# Antibody variants against an XRE family transcriptional regulator

Target, an XRE family transcriptional regulator from Bacillota: MLNLKAIRLQKGYSVPKFSELTGIHRRTIEDIEKRGDCKISTAYKFAQILGVTLEELYDEKTPED

Starting antibody Fv, with each chain numbered sequentially: VH: QVQLVQSGAEVKKPGASVKVSCKASGYTFTNFFINWMRQAPGQGLEWMGWIFPASGFTTYADKFQGRVTFTLDTSISTAYMELSRLRSDDTAVYYCARTNVDYFEILGALDIWGQGTLVTVSS VL: DVVMTQSPLSLPVTLGQPASISCRSSQSLAAISGIRFLHWYLQKPGQSPQLLIYLASNRASGVPDRFSGSGSGTDFTLKISRVEAEDVGVYYCMQAVKPPYTFGQGTKLEIK

Here is the predicted structure of the unmutated complex.
């Protein structure tokens, strides 16, 4: 599952700030954090902005395709 | 057609600054990161950092932190790289390139490059 | 920082013969679902780099099928099945796992 909230908070970003940095609306970020999933391209963008790998953004039990 | 067109060659003295432009066309400028690389004569490629045009978010490689600034003019789809306190070892060709995030198959690739801008620093 | 190491740095090849370039990273480039954030670029003489192979094994648009990429983890290979004159230039691998993005030193391919 996408572990976005934990990593975002670890990096010190509020949802409003992260929305500003990514260009993705706050509600969309909140929805992604709640469901623990998004498109791989969106997850990659998050990972690059957070300075982590995709693997670090997901836990080991990432859902199967 | 998608392209990045850079400003022309520059000759500078040590201690000066240079500002290189990178004008995008043929795609939605705010959707893609703009990366800056340089290549000293006879040497390899070196990543300097990037800017995300949608937000102005920047990441600078540690080597250039404090000397490089990336800026934008989104009204003309243009990114800028300014390097200050120039030294002779800053002589290089400077490239802009975009990071593609539209197609999951080419994620993270620098699929479109500018033609390069030679900056020569000499006394 | 992820260090990328290419070998050989100089590769003279006879026309029509195969060529192979190695790229090794200081840490794994593998990501979830087997995605490998390793890209190859070709810089022909006097030109800017152009994307050749993306995500380790996929040819960019317009790249002939004599080019192939393979590898996983820390070891990656670019192969040219039959070298043509237009293949002359410097080949770079690059990791896109995370910033700072890093390139190998380059492999200069020449016709001998």
């Amino acid at each position: 599952m996408l572990n976005l909230k934990a990593i975002r908070l670890q990096k010190g970003y509020s949802v409003p700030k992260f929305s500003e940095l990514t260009g993705i609306h706050r509600r969309t970020i909140e929805d992604i954090e709640k469901r623990g999933d998004c498109k791989i391209s969106t997850a990659y963008k998050f990972a690059q902005i957070l300075g982590v790998t995709l693997e670090e953004l997901y836990d080991e039990k990432t859902p199967e395709d | 057609q998608v392209q990045l067109v850079q400003s022309g060659a520059e000759v500078k003295k040590p201690g000066a600054s240079v500002k290189v432009s990178c004008k995008a066309s043929g795609y939605t400028f705010t959707n893609f990161f703009i990366n800056w690389m340089r290549q000293a004569p006879g040497q390899g490629l070196e990543w300097m950092g990037w800017i995300f045009p949608a937000s102005g978010f920047t990441t600078y490689a540690d080597k250039f932190q404090g000397r490089v600034t990336f800026t934008l003019d989104t009204s003309i789809s243009t990114a800028y790289m300014e390097l200050s306190r120039l030294r002779s070892d800053d002589t290089a060709v400077y490239y802009c390139a975009r990071t593609n995030v539209d197609y999951f198959e080419i994620l993270g690739a620098l699929d479109i490059w500018g033609q390069g801008t030679l900056v020569t620093v000499s006394s | 920082d992820v260090v990328m190491t290419q070998s050989p740095l100089s590769l003279p090849v006879t026309l029509g013969q195969p060529a192979s370039i190695s790229c090794r990273s200081s840490q794994s480039l593998a990501a979830i679902s087997g995605i490998r954030f390793l890209h190859w670029y070709l810089q022909k003489p006097g030109q800017s780099p152009q994307l050749l192979i993306y995500l380790a094994s996929n040819r960019a648009s317009g790249v002939p099928d004599r080019f192939s990429g393979s590898g996983s983890g820390t070891d990656f290979t670019l192969k040219i099945s039959r070298v043509e004159a237009e293949d002359v230039g410097v080949y770079y691998c690059m990791q896109a796992v995370k910033p700072p993005y890093t390139f190998g030193q380059g492999t200069k391919l020449e016709i001998k």

All structures and binding effects described here are computed predictions, not measurements.

## VL A30T

What happens when VL Ala30 in CDR-L1 becomes threonine?

Computed binding goes down. The alanine only grazes target Glu55, and the threonine variant cannot be placed reliably on the target. So faint a contact does not explain the loss, and the starting design remains the current lead.

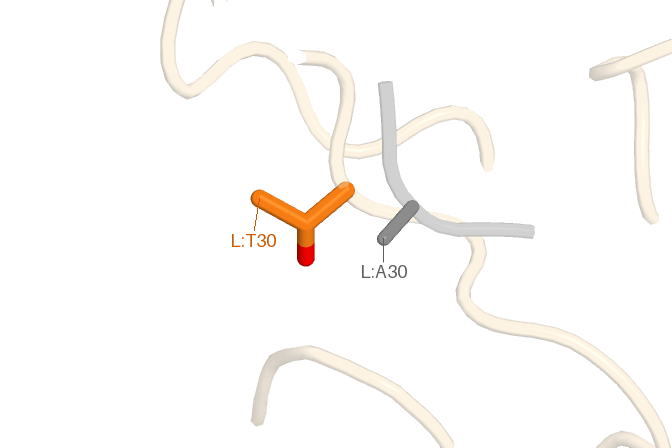
VL A30T, with the old side chain in gray and the new in orange; target residues, blue in other close-ups, are too distant to appear. These views use one predicted model apiece and draw its polar contacts as dashes; the text goes by what most predictions agree on, which may be fewer bonds.

## VH G108K

How does lysine fare in place of VH Gly108 in CDR-H3?

Predicted affinity decreases, and the mutation is dropped. The glycine lies just within reach of target Tyr44, while the variant has no dependable binding mode. A long, charged side chain may be hard to fit beside that ring.

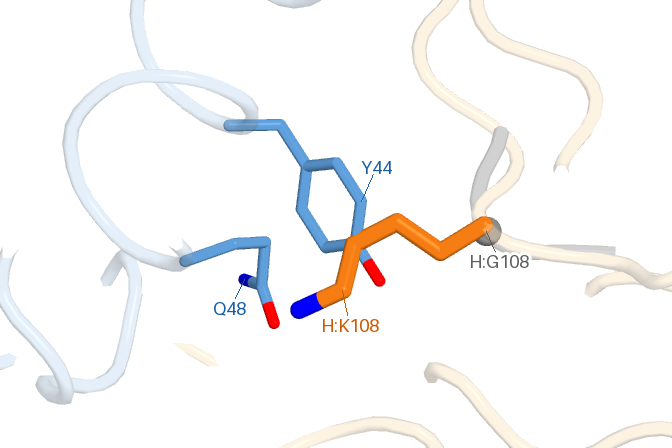
VH G108K laid onto the earlier design's pose, with target Tyr44 and Gln48.

## VL A96T

What does threonine do in place of VL Ala96 in CDR-L3?

The modelled interface improves, making this variant the current lead. Alanine hydrogen-bonds to target Tyr44 through its backbone. Threonine keeps that bond and adds one from its side-chain hydroxyl, a likely source of the gain. Elsewhere, VL Tyr101 gives up its own bond to target Tyr44, while VH Phe33 gains contact with target Gln48 and VH Trp50 with target Ile49.

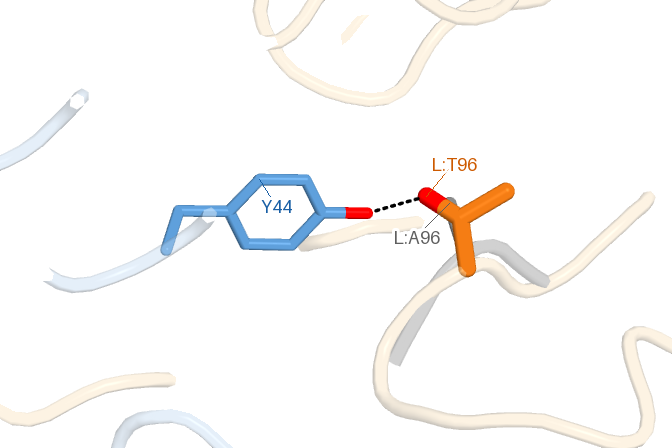
VL A96T beside target Tyr44.

## VH D102T

What if VH Asp102 in CDR-H3 becomes threonine?

Computed binding goes down sharply, so aspartate stays. It makes only light contact with target Ser41, yet the variant yields no trustworthy complex. That contact hardly accounts for the drop, though the negative charge may matter because target Lys45 is nearby.

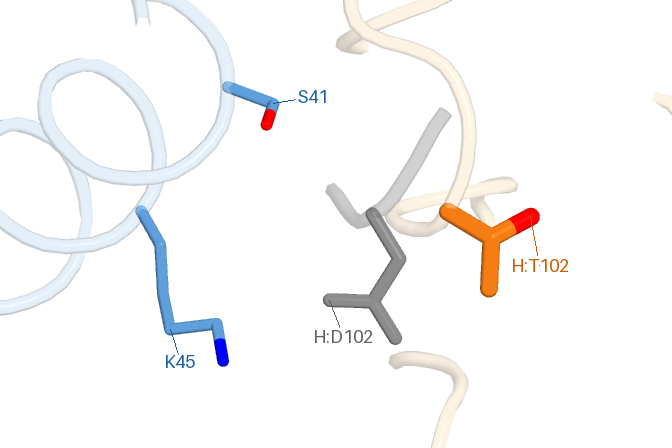
VH D102T laid onto the earlier design's pose, with target Ser41 and Lys45.

## VL T96H + VL Y101F

How does CDR-L3 respond to histidine at VL 96 together with phenylalanine at VL 101?

The pair is predicted to weaken binding greatly and is set aside. In the current lead, VL Thr96 hydrogen-bonds to target Tyr44 and VL Tyr101 to target Gln48. The variant lacks both hydroxyls and finds no reliable position on the target. Either mutation, or both, could be responsible.

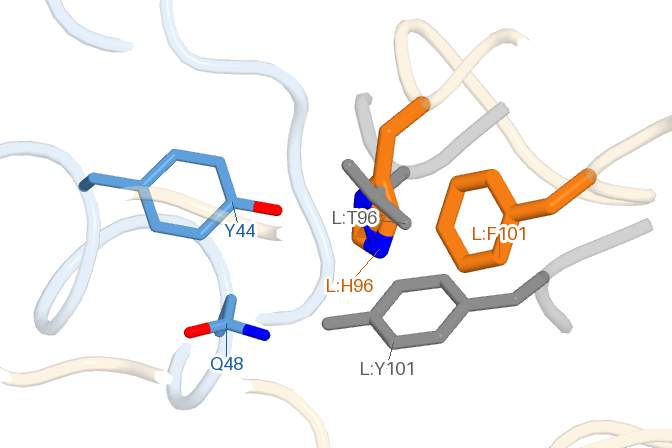
VL T96H + VL Y101F with target Tyr44 and Gln48.

## VL S33K

What follows from replacing VL Ser33 in CDR-L1 with lysine?

Predicted affinity increases, and VL S33K joins VL A96T in the current lead. Neither serine nor lysine holds a consistent contact with the target, so the contacts leave this gain unexplained.

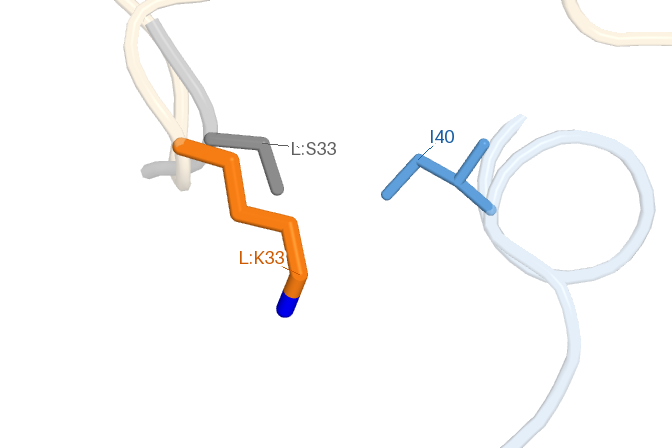
VL S33K with target Ile40.

## VL A31I

What is the effect of enlarging VL Ala31 in CDR-L1 to isoleucine?

The modelled interface deteriorates, and alanine is kept. Alanine rests against target Leu54, whereas isoleucine reaches target Glu55 as well. More contact need not be favorable: a bulky hydrocarbon may crowd the loop or shield the glutamate from water without offering a polar partner.

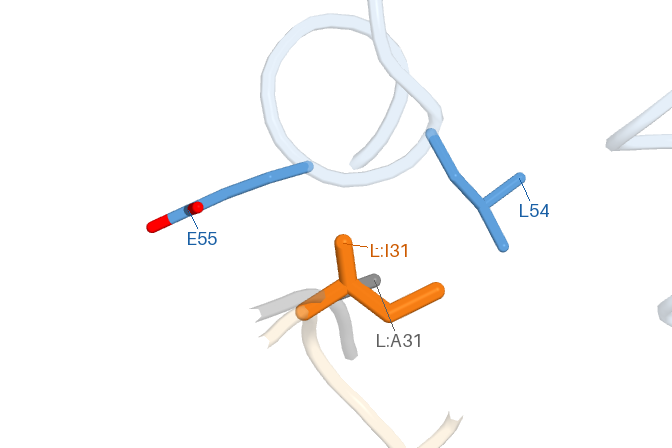
VL A31I with target Leu54 and Glu55.

## VL Y101F

What does phenylalanine at VL 101 do on its own?

Predicted affinity decreases steeply, so the current lead keeps tyrosine. Without the hydroxyl, the hydrogen bond to target Gln48 disappears, and the ring merely brushes target Tyr44 and Gln48. VH Asp102 also loses a backbone hydrogen bond to target Ser41, and a new contact between VH Phe52 and target Leu21 does not compensate. The hydroxyl appears to help seat the interface, and its removal could be enough to explain the earlier double variant.

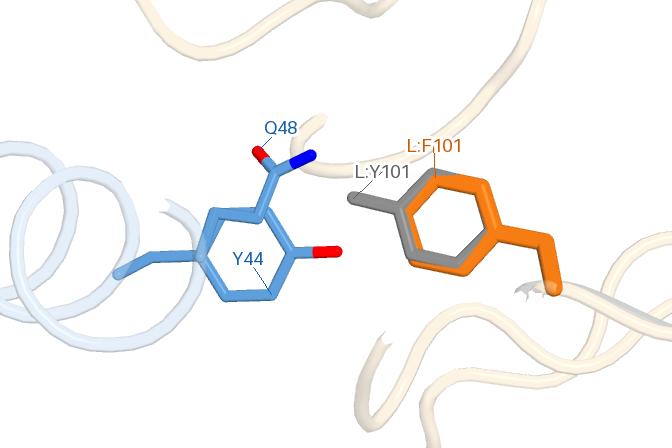
VL Y101F with target Tyr44 and Gln48.

## VH D102Q + VH L107F

What if CDR-H3 takes glutamine at VH 102 and phenylalanine at VH 107?

Computed binding goes down a long way, and neither mutation is kept. In the current lead, the backbone of VH Asp102 bonds to target Ser41, and VH Leu107 nestles against target Ile40, Ser41 and Tyr44. The variant cannot be modelled in a convincing complex. Lost charge or an oversized ring could be the cause, but the two are not separated here.

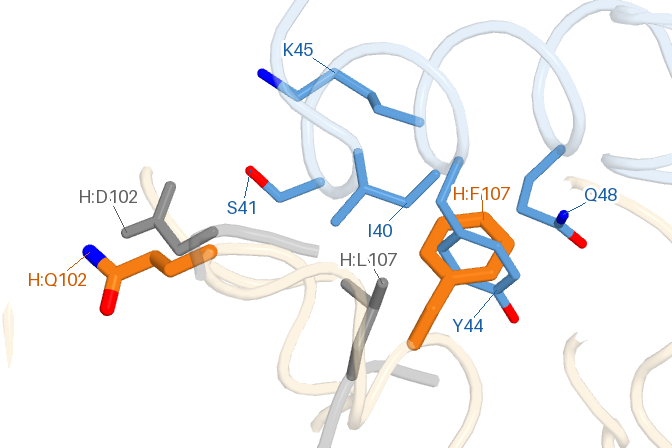
VH D102Q + VH L107F laid onto the earlier design's pose, with target Ile40, Ser41, Tyr44, Lys45 and Gln48.

## VL T96E

How does glutamate compare with threonine at VL 96?

It is predicted to weaken binding severely, so threonine stays. Threonine engages target Tyr44 through both backbone and side chain, whereas the glutamate variant has no well-defined placement. Since alanine and threonine are both accommodated, the site probably suits a small, uncharged residue.

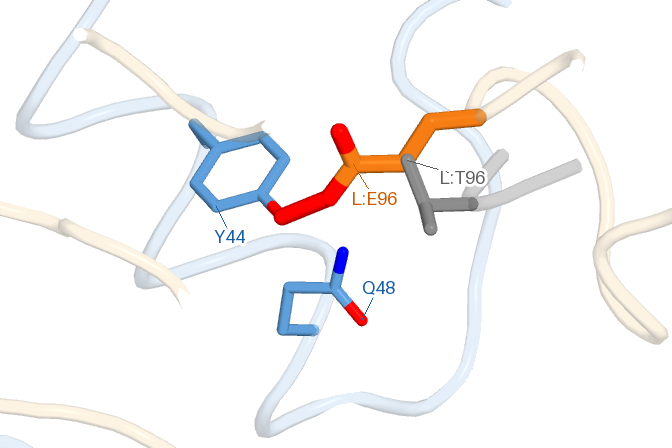
VL T96E with target Tyr44 and Gln48.

## VH V101R

What happens with arginine in place of VH Val101 in CDR-H3?

The modelled interface deteriorates badly, and the variant is discarded. Valine lies against Tyr44 and Lys45 on a target helix, but arginine makes no lasting contact, perhaps because it is too long and shares the lysine's charge.

The contacts of VH Phe33 with target Gln48 and VH Phe104 with target Ile40 also vanish, as does the backbone bond from VH Asp102 to target Ser41. VH Glu105 now meets target Ser41 and VL Tyr101 bonds to target Tyr44, without making up the difference.

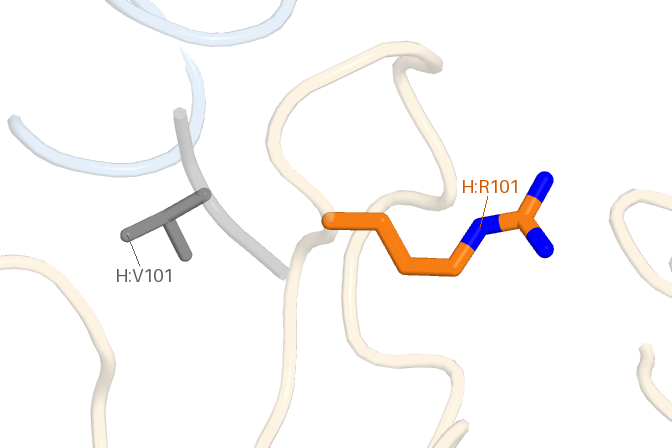
VH V101R, with the old binder laid onto the new pose and no target residue near enough to draw.

## VH T99M + VH Y103S

What comes of pairing methionine at VH 99 with serine at VH 103 in CDR-H3?

Computed binding goes up, and both mutations enter the current lead. VH Thr99 has no consistent target contact, while methionine just reaches target Tyr44. At VH 103, tyrosine and serine alike only skim target Ser41. These small differences do not explain the gain, and neither mutation can be credited alone.

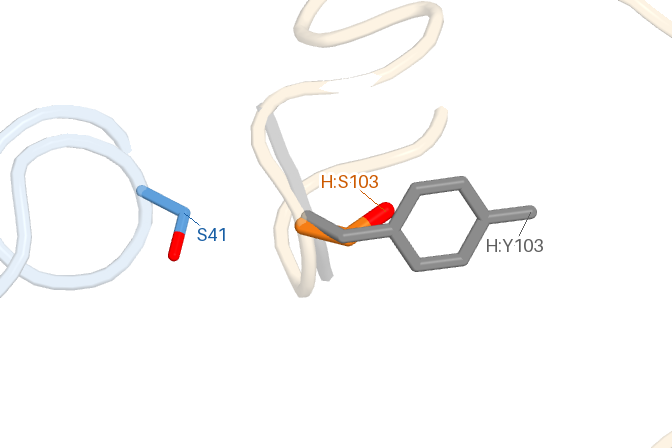
VH Y103S with target Ser41.

## VH L107D + VL K98H

How does the design fare with aspartate at VH 107 and histidine at VL 98?

Predicted affinity decreases greatly, leaving the current lead unchanged. VH Leu107 sits against target Ser41 and Tyr44, while VL Lys98 in CDR-L3 runs along target Val52 and Thr53 and forms a salt bridge with target Glu56. The variant gives no credible bound arrangement. Aspartate would put charge where a hydrophobic group sits, and the shorter, mostly neutral histidine would be a poor salt-bridge partner, so both may contribute.

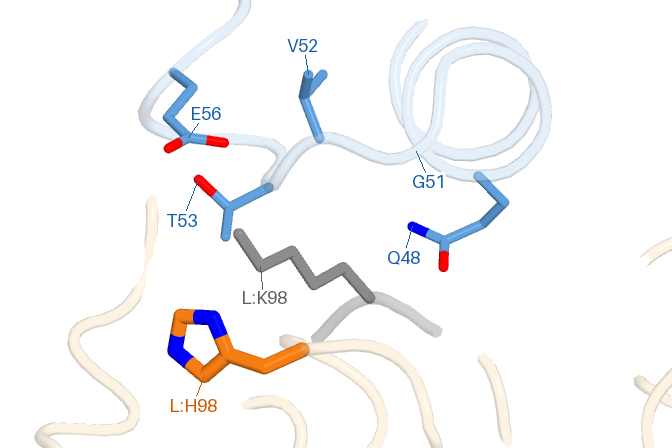
VL K98H laid onto the earlier design's pose, with target Gln48, Gly51, Val52, Thr53 and Glu56.

## VH S103P

What does proline do in place of VH Ser103?

Computed binding goes down, and serine is retained. Its light touch on target Ser41 is lost, and both neighbors suffer: VH Asp102 loses its backbone bond to target Ser41, and VH Phe104 leaves target Ile40. VH Phe33 also parts from target Gln48. Proline restricts the backbone and plausibly distorts a loop that accepts either tyrosine or serine here.

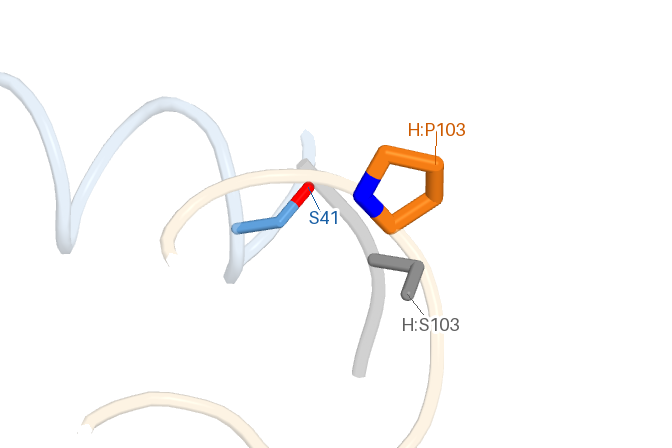
VH S103P with target Ser41.

## VL K33V

What if VL Lys33 becomes valine?

Predicted affinity is essentially unchanged, and the current lead keeps lysine. Both side chains make only glancing contact with target Ile40. Because valine does about as well, positive charge is unlikely to be what sets lysine above serine at this position.

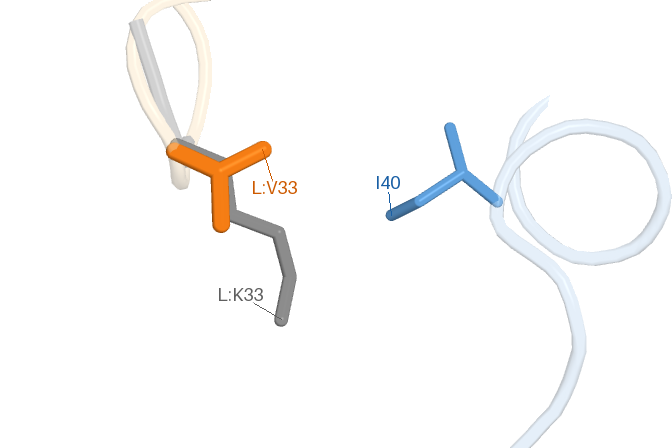
VL K33V with target Ile40.

## VH F33Q + VH S103Y

What results from glutamine at VH 33 in CDR-H1, combined with a return to tyrosine at VH 103?

The modelled interface deteriorates sharply, and the pair is dropped. VH Phe33 covers target Lys45, Gln48 and Ile49, whereas glutamine holds no stable contact. VL Ile32 also loses touch with target Glu55. Position VH 103 stays in marginal contact with target Ser41 either way, so the missing phenylalanine is the likelier cause, although it is not tested alone.

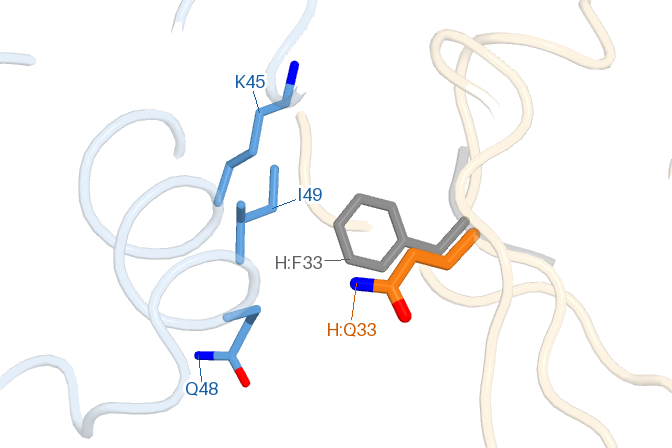
VH F33Q with target Lys45, Gln48 and Ile49.

## VH F33P + VL F37I

What happens when VH Phe33 becomes proline and VL Phe37 in CDR-L1 becomes isoleucine?

The combination is predicted to weaken binding greatly and is not kept. Proline loses the contacts with target Lys45, Gln48 and Ile49, while isoleucine retains target Tyr44 but no longer reaches target Leu54.

VL Ile32 gains contact with target Ile40, but VH Trp50 separates from target Ile49, VH Asp102 loses its backbone bond to target Ser41, and the salt bridge between VL Lys98 and target Glu56 breaks. The smaller residues probably cannot span the same surface as the rings, though their individual shares are unknown.

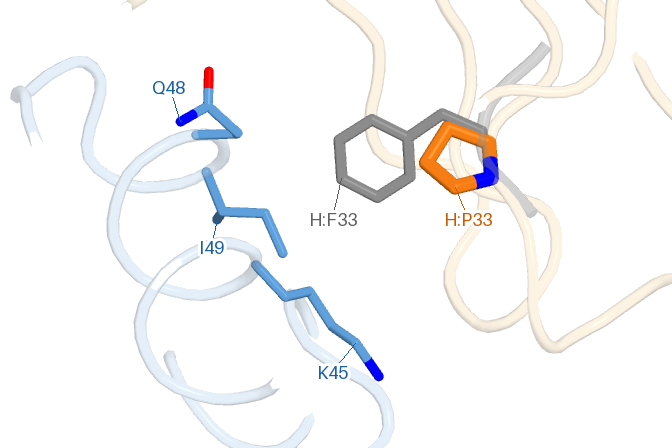
VH F33P with target Lys45, Gln48 and Ile49.

## VH T99M + VH Y103S + VL S33K + VL A96T

Which design ranks highest overall?

The variant carrying these four mutations does. Its computed binding is far better than that of the starting design, and its interface is predicted with confidence.

Its sequence: VH: QVQLVQSGAEVKKPGASVKVSCKASGYTFTNFFINWMRQAPGQGLEWMGWIFPASGFTTYADKFQGRVTFTLDTSISTAYMELSRLRSDDTAVYYCARMNVDSFEILGALDIWGQGTLVTVSS VL: DVVMTQSPLSLPVTLGQPASISCRSSQSLAAIKGIRFLHWYLQKPGQSPQLLIYLASNRASGVPDRFSGSGSGTDFTLKISRVEAEDVGVYYCMQTVKPPYTFGQGTKLEIK

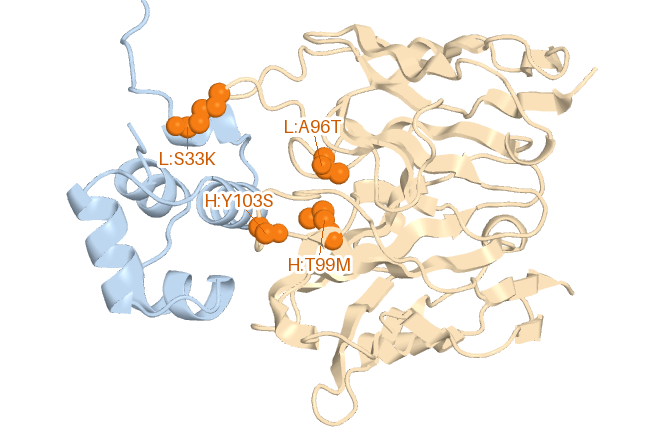
The whole final complex, with the target in pale blue, the binder in pale orange and side chains that differ from the start as orange spheres.

## What does this target want from a binder?

The predictions favor hydrophobic cover over the helical stretch from target Ile40 to Ile49. Aromatic VH Phe33, Trp50, Phe52 and Phe57 gather around target Ile49, though only VH Phe33 is varied here. Aliphatic VH Val101 and Leu107 join the ring of VL Phe37 around target Tyr44.

They also favor well-placed polar groups: a small hydroxyl-bearing residue at VL 96 for target Tyr44, and tyrosine at VL 101 for target Gln48. In the top design, VH Asp102 bonds to target Ser41 through its backbone and pairs with target Lys45, while VL Lys98 pairs with target Glu56. The periphery is more permissive, with lysine and valine about equal at VL 33.

The models disfavor charged side chains near target Tyr44, as at VH 101, VH 108 and VL 96, and branched replacements for the alanines at VL 30 and 31. They likewise argue against proline at VH 103, replacing VH Asp102 or removing the VL Tyr101 hydroxyl. The paired mutations suggest, less directly, that predicted binding also benefits from keeping VH Phe33 and VH Leu107.